# Minibinder variants against a Ceratobasidiaceae stress-response A/B barrel protein

An exposed valine, set among charged and polar side chains, marks a largely helical site on the stress-response A/B barrel domain-containing protein from Ceratobasidiaceae. The structures and binding outcomes described here are all computed predictions, not measurements.

Target sequence: MIIHIVMWKLKSQPADATQTQPPATFTDATATGVIQETQEQINAFKENSKREIAEALSKVPGPLSPMQFGAPLLPERSKGYEYALYSRFKDLKHLQDYAVSEAHVSVVNKVVKPRTEESLAYDIEVPDDA

Starting 72-residue minibinder: QYRFPNEPKSDDDFYRASKEALREAIRQRNGGKPLSEEDEEEFKRLMYELTQYSWEEFKRLILEIIARYASQ

Structure prediction before any mutation:
Amino acid sequence: MIIHIVMWKLKSQPADATQTQPPATFTDATATGVIQETQEQINAFKENSKREIAEALSKVPGPLSPMQFGAPLLPERSKGYEYALYSRFKDLKHLQDYAVSEAHVSVVNKVVKPRTEESLAYDIEVPDDA
Amino acid sequence: QYRFPNEPKSDDDFYRASKEALREAIRQRNGGKPLSEEDEEEFKRLMYELTQYSWEEFKRLILEIIARYASQ
């Protein structure tokens, strides 16, 4: 049996938010330290991203049981990873069929990657359940 | 480099067309026979590895790989 673990670092703003910050100049009389996003806005965007990712990935067929998602219990020890999934597959072939399925790749491209800065997949083989 | 017979209109269409093109390139390398179990495993491992890249890198790499398989 394969345990499929994926961890993400989440973006602080939408992928299509490529707007430049107002220019910061030290000599500009109109220069302001405009903060585009407050910490509360960043936190809200990240919480929404977790929800959107979990909802979309949970609809993709394949895993032996419903995927489980969670945030780290000890964020300071999680190296900046902020959200993770746990899922189970029969074997490597089953995981690969899922990973390359059009439904999975579509969700990854449309939902996951626009909301994540970084992804780490950690797949392990364990004895099958009795 | 490799060019699709019909230009994909979306990322989903690009992904589907890329899978089809790579499968066809592997099939033609083997004389047009249906893919063997070993060929199917090779195809899946390639796609699995490539989907670990960013989408922009995937689009670039998959075209290069299809072209390599089509040339031998």

The binder's first helix faces the target from that valine, Val100, to Lys110, while its second lies against target residues Gln96 to Val100. Each design is made from the current lead, initially the starting sequence, and compared with it.

## 1. Arg16→Thr

Arg16, in the binder's first helix, rests against target Glu102 and forms a salt bridge with it. With threonine, predicted binding is about the same, and the substitution is not kept. Thr16 only grazes Glu102, while binder Lys19 gains a hydrogen bond to the target's Val100 backbone. The salt bridge seems dispensable, or the new bond offsets its loss.

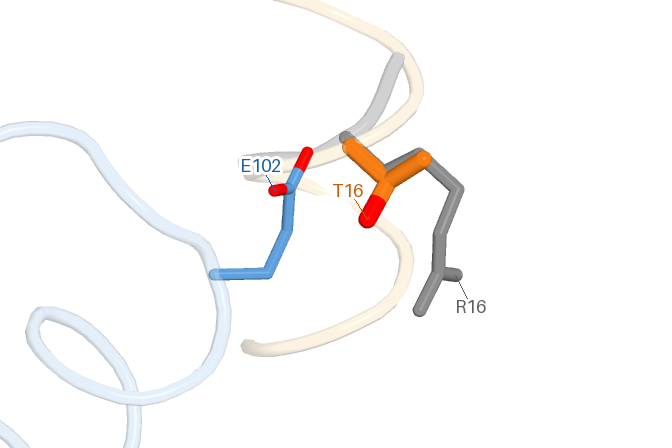
Arg16→Thr beside Glu102, with the old side chain gray, the new one orange and target residues blue. These views use one predicted model apiece and draw its polar contacts as dashes; the discussion ignores those that don't recur across predictions.

## 2. Tyr48→Ile

In the binder's second helix, Tyr48 lies against target Gln96 and Ala99. The isoleucine design is expected to be a far stronger binder and becomes the current lead.

Ile48 keeps both contacts and adds target Val100. Binder Lys44 also settles against Gln96 and Val100, and binder Lys19 hydrogen-bonds to the Val100 backbone. A compact hydrophobic side chain probably lets the helices fit more closely.

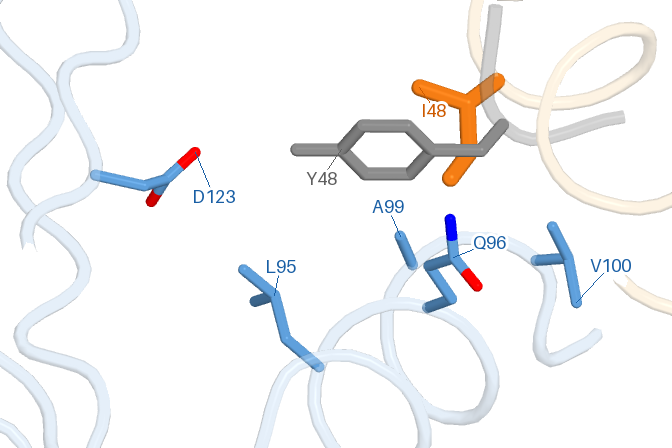
Tyr48→Ile among target Leu95, Gln96, Ala99, Val100 and Asp123.

## 3. Asp12→Leu, Arg16→Asn and Trp55→Met

Binder Asp12, in the first helix, hydrogen-bonds to target Ser106 and forms a salt bridge with Lys110. Arg16 pairs with target Glu102, and third-helix Trp55 now just brushes target Asn109. A far weaker binder is expected, so the current lead stands. The design cannot be placed reliably on the target. Removing two salt bridges together may be responsible, but no single substitution can be blamed.

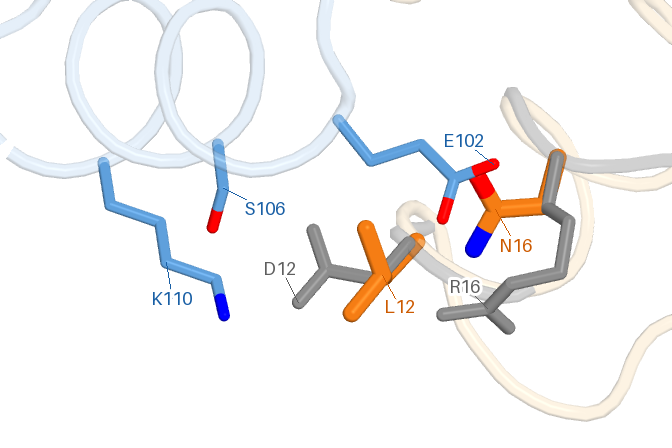
Asp12→Leu and Arg16→Asn, overlaid on the current lead's pose, near target Glu102, Ser106 and Lys110.

## 4. Tyr15→Leu

From the binder's first helix, Tyr15 covers target Val100, Glu102 and Val105 and hydrogen-bonds to the Val100 backbone. Leucine is expected to give a much weaker binder and is dropped. No dependable binding arrangement emerges, plausibly because leucine has neither the broad ring nor the hydroxyl.

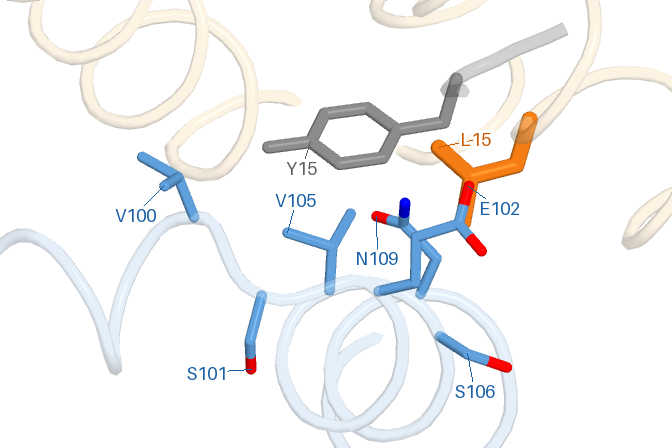
Tyr15→Leu with target Val100, Glu102, Val105 and their neighbors.

## 5. Ile48→Phe

Binder Ile48 touches target Gln96, Ala99 and Val100. The phenylalanine design is expected to be a weaker binder, so isoleucine stays. Phe48 contacts only Ala99, binder Lys44 leaves Gln96 and Val100, and binder Thr51 leaves target Val105. In this setting, the ring may prop the helices apart.

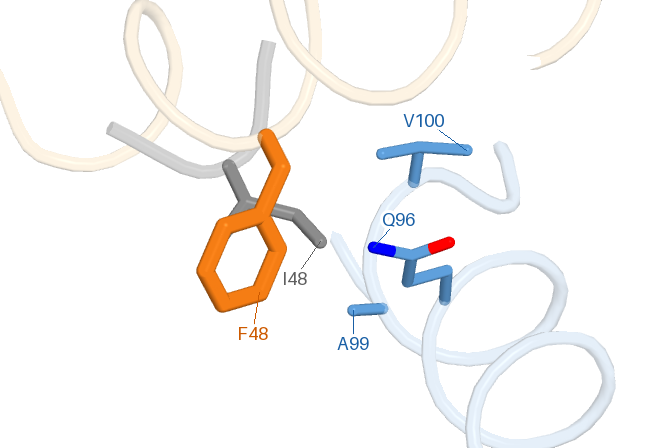
Ile48→Phe against target Gln96, Ala99 and Val100.

## 6. Asp12→Asn, Lys19→Tyr and Trp55→Thr

Binder Asp12 engages target Ser106 and Lys110, Lys19 bonds to the target's Val100 backbone, and Trp55 skims target Asn109. This combination is expected to be a far weaker binder and is set aside. Its position on the target is uncertain. As in design 3, the charge facing Lys110 is gone, a possible cause that neither design isolates.

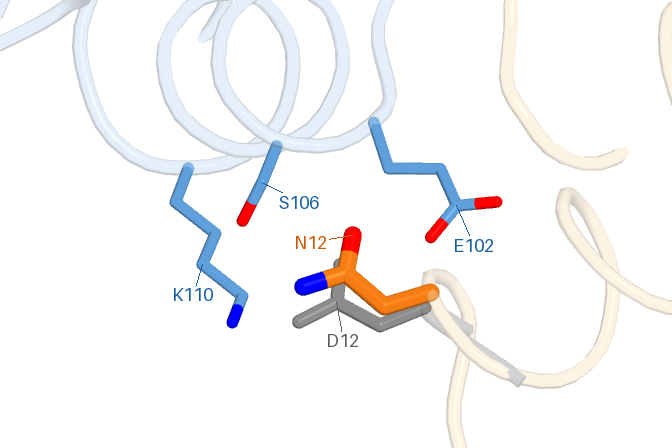
Asp12→Asn, overlaid on the current lead's pose, near target Glu102, Ser106 and Lys110.

## 7. Tyr53→Gln

Tyr53, in a binder loop, hydrogen-bonds through its backbone to target Lys113. Expected binding is essentially unchanged with glutamine, and tyrosine is retained. Gln53 makes the same bond, which likely explains why the side chain matters little.

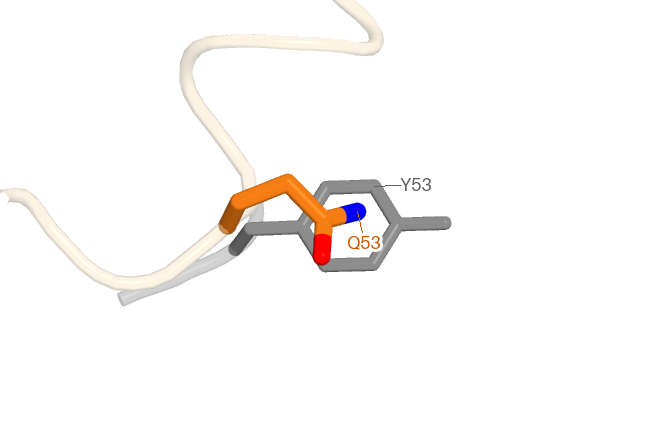
Tyr53→Gln, with no target residue near enough to draw.

## 8. Trp55→Met

Binder Trp55 makes only glancing contact with target Asn109. Methionine yields what is expected to be a stronger binder, and this becomes the current lead.

Met55 is equally peripheral, so its own contacts do not explain the gain, though binder Lys19 acquires a salt bridge with target Glu102. The result suggests that design 3 suffered from its first-helix substitutions.

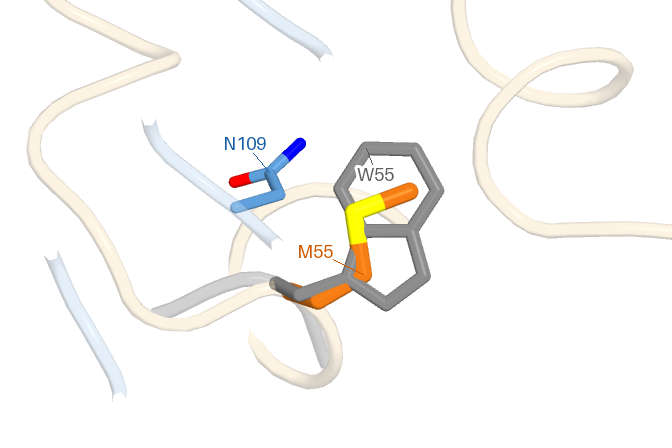
Trp55→Met near target Asn109.

## 9. Phe43→His, Lys44→Arg and Ile48→Phe

All three positions lie in the binder's second helix. Phe43 has no consistent target contact. Lys44 touches target Gln96 and Val100 and forms a salt bridge with Asp97, close to the like charge of Lys93. Ile48 meets target Gln96, Ala99 and Val100. The design is expected to be a stronger binder, and all three substitutions pass into the current lead.

Arg44 hydrogen-bonds to Gln96 and lies along both it and Lys93, despite the latter's positive charge. His43 stays out of the interface. Unlike in design 5, Phe48 keeps all of isoleucine's partners, suggesting that its fit depends on its neighbors. Binder Met47 and Thr51 gain contact with Val100, although Thr51 loses target Val105 and Lys113, and binder Lys19 loses its salt bridge. This comparison alone cannot divide the credit.

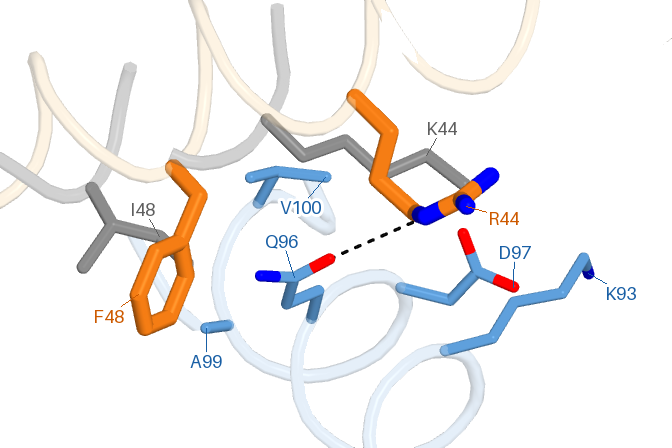
Lys44→Arg and Ile48→Phe with target Lys93, Gln96, Asp97, Ala99 and Val100.

## 10. Tyr15→Glu

Binder Tyr15 still spans target Val100, Glu102 and Val105, with its backbone-directed hydrogen bond intact. With glutamate, a far weaker binder is expected, and tyrosine stays. Glu15 touches Val105 and hydrogen-bonds to target Asn109, but loses Val100 and Glu102. A carboxylate probably suits this partly hydrophobic, already acidic patch poorly, and like leucine it cannot replace the ring and hydroxyl.

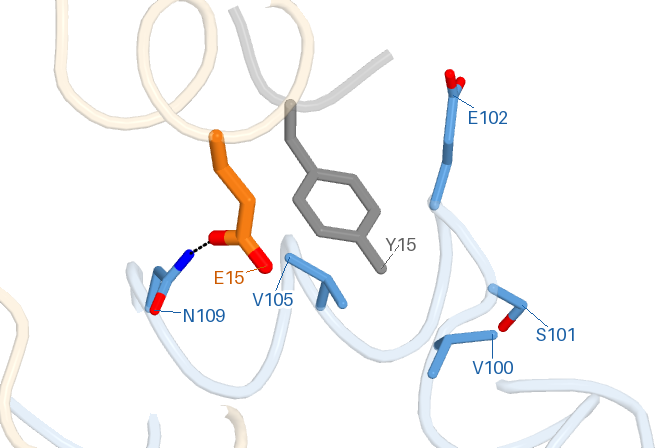
Tyr15→Glu with target Val100, Ser101, Glu102, Val105 and Asn109.

## 11. Arg44→Met

Binder Arg44 runs alongside target Lys93 and Gln96, hydrogen-bonding to the latter. The methionine design is expected to be a much weaker binder and is not adopted. The binder shifts, leaving Met44 against target Val100 alone. Methionine is long but cannot donate the hydrogen bond, which may help position this helix.

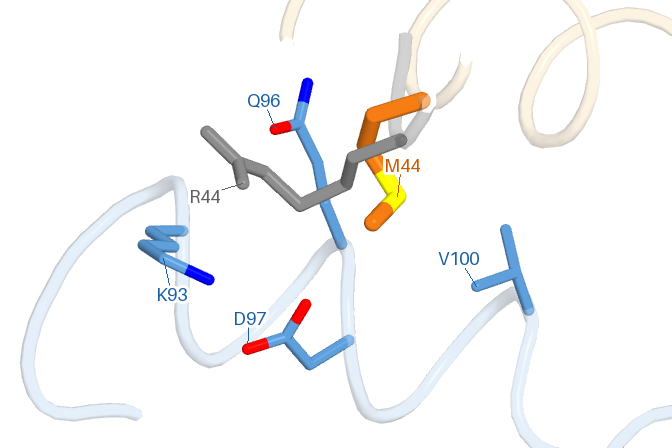
Arg44→Met among target Lys93, Gln96, Asp97 and Val100.

## 12. Tyr15→Phe, Arg16→Leu and Arg44→Asp

These binder residues make polar contacts with the target's Val100 backbone, Glu102 and Gln96, respectively. Replacing them together is expected to produce a far weaker binder, leaving the current lead in place. No trustworthy complex is predicted. Lost polar bonds and a new negative charge near target Asp97 could both contribute, so the value of the Tyr15 hydroxyl alone remains unknown.

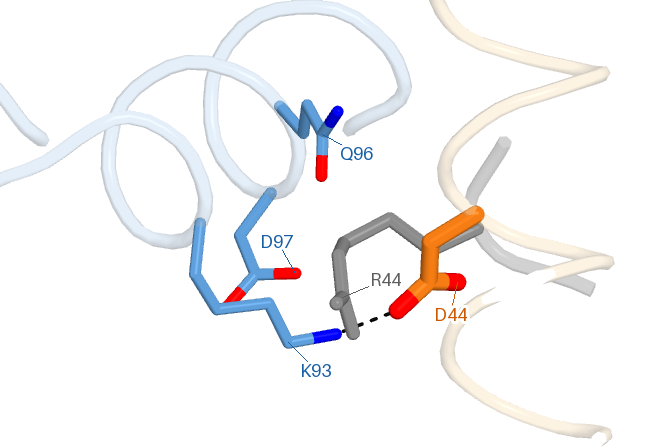
Arg44→Asp near target Lys93, Gln96 and Asp97.

## 13. Lys19→Arg, Phe48→Tyr and Gln72→Ser

Binder Lys19 bonds to the target's Val100 backbone, Phe48 covers target Gln96, Ala99 and Val100, and terminal Gln72 has no lasting target contact. The result is expected to be a weaker binder and is not carried forward.

Arg19 loses the hydrogen bond and only skims target Val100, Ser101 and Glu102. Tyr48 keeps the ring's contacts and Ser72 remains unengaged, but binder Thr51 leaves Val100. Either the lost bond or a hydroxyl added near a hydrophobic surface could be responsible.

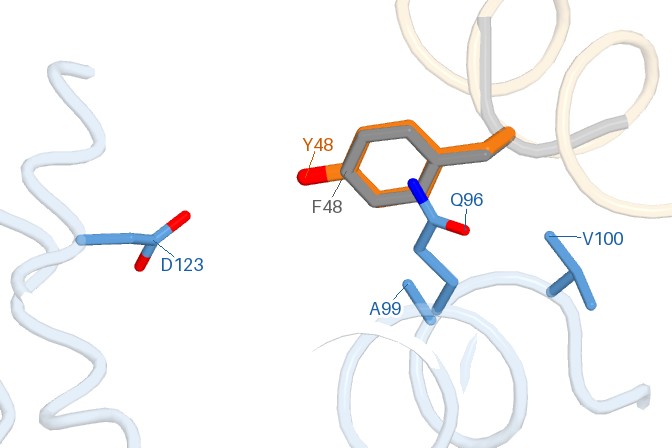
Phe48→Tyr with target Gln96, Ala99, Val100 and Asp123.

## 14. Arg45→Val

Arg45, in the binder's second helix, scarcely reaches target Gln96. The valine design is expected to bind about as well, and the current lead is unchanged. Val45 makes similarly faint contact, consistent with a position at the interface's edge.

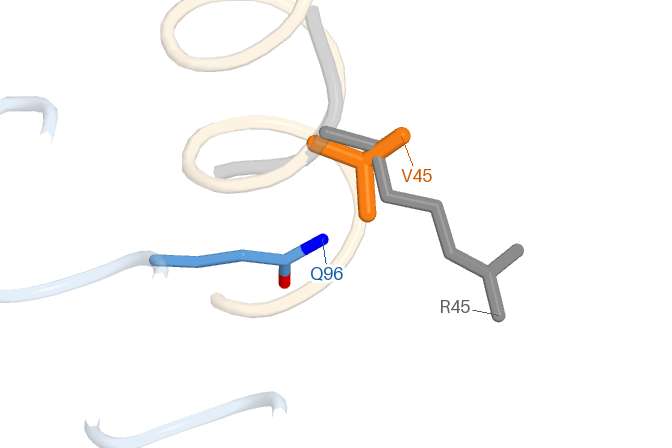
Arg45→Val near target Gln96.

## 15. Arg45→Leu

Leucine now replaces the same binder arginine at the fringe of target Gln96. Predicted binding again holds level, and arginine remains. Leu45 hardly meets Gln96, and binder Thr51 loses target Val100 at no evident cost. Position 45 appears not to need its charge.

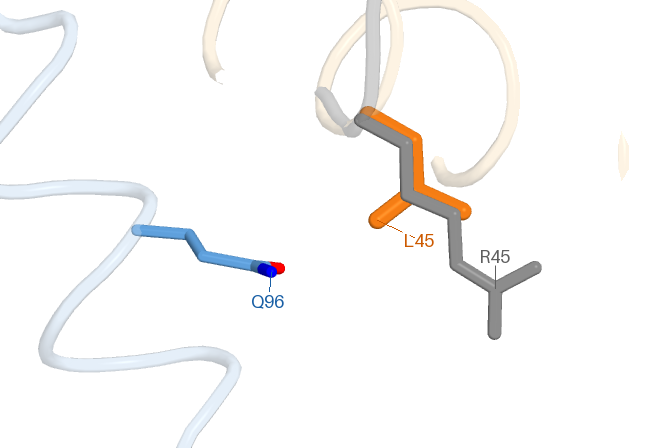
Arg45→Leu near target Gln96.

## 16. Arg44→Gln

Glutamine replaces binder Arg44, which touches target Lys93 and bonds to Gln96. A far weaker binder is expected, and the substitution is discarded. Gln44 still touches Gln96 but hydrogen-bonds to target Asp97 instead, while binder Thr51 leaves target Val100. Polarity alone seems insufficient, perhaps because the shorter side chain cannot reproduce arginine's geometry.

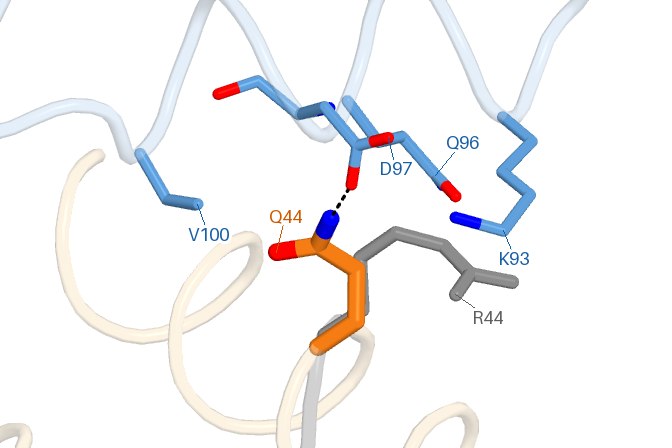
Arg44→Gln among target Lys93, Gln96, Asp97 and Val100.

## 17. Arg44→Lys

This substitution restores the binder's original lysine where arginine meets target Lys93 and Gln96. The design is expected to be a much weaker binder, so the current lead holds.

Lys44 touches Gln96 and forms a salt bridge with target Asp97, but lacks the Gln96 hydrogen bond and the Lys93 packing. Methionine and glutamine lack these too, suggesting that arginine's reach and flat guanidinium group matter more than charge alone. The reversal supports a real contribution from Arg44 in design 9.

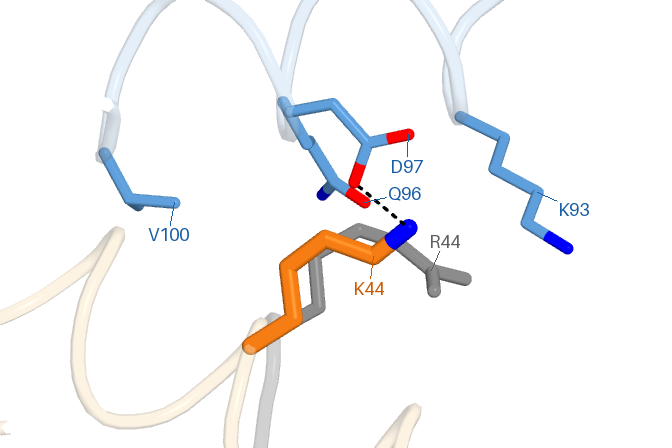
Arg44→Lys among target Lys93, Gln96, Asp97 and Val100.

## What this target wants from a binder

Design 9 is the best overall and is expected to be a far stronger binder than the start. It carries Phe43→His, Lys44→Arg, Tyr48→Phe and Trp55→Met, and its interface is predicted with confidence.

Final sequence: QYRFPNEPKSDDDFYRASKEALREAIRQRNGGKPLSEEDEEEHRRLMFELTQYSMEEFKRLILEIIARYASQ

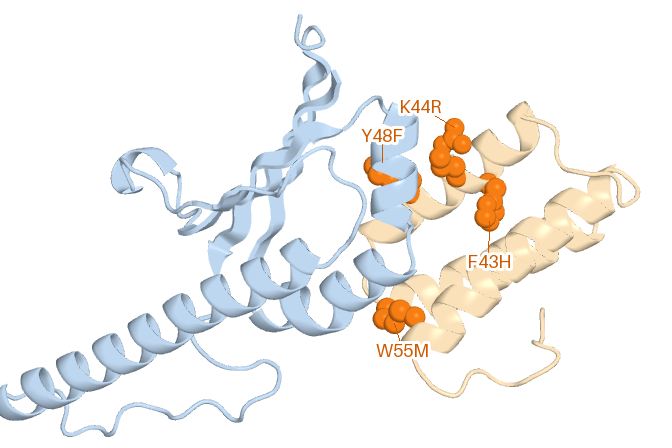
The final complex, with the target pale blue, the binder pale orange and side chains that differ from the start as orange spheres.

The predictions favor surrounding target Val100 from two helices. On the binder's first, Tyr15 supplies an aromatic surface and, with Lys19, hydrogen bonds to the target backbone. Asp12, facing target Ser106 and Lys110, looks worth keeping, though it is never changed alone. On the second, Arg44 bonds to target Gln96 while Met47, Phe48 and Thr51 enclose Val100. Position 48 favors a hydrophobic side chain: isoleucine does best alongside Lys44, and phenylalanine fits alongside His43 and Arg44. Methionine is preferred to tryptophan at 55, for unclear reasons.

Binder positions 16, 45 and 53 tolerate the single substitutions tried. The predictions argue against leucine or glutamate at 15, probably tyrosine at 48, removing several first-helix polar contacts at once, and replacing Arg44 in the final design, even with lysine.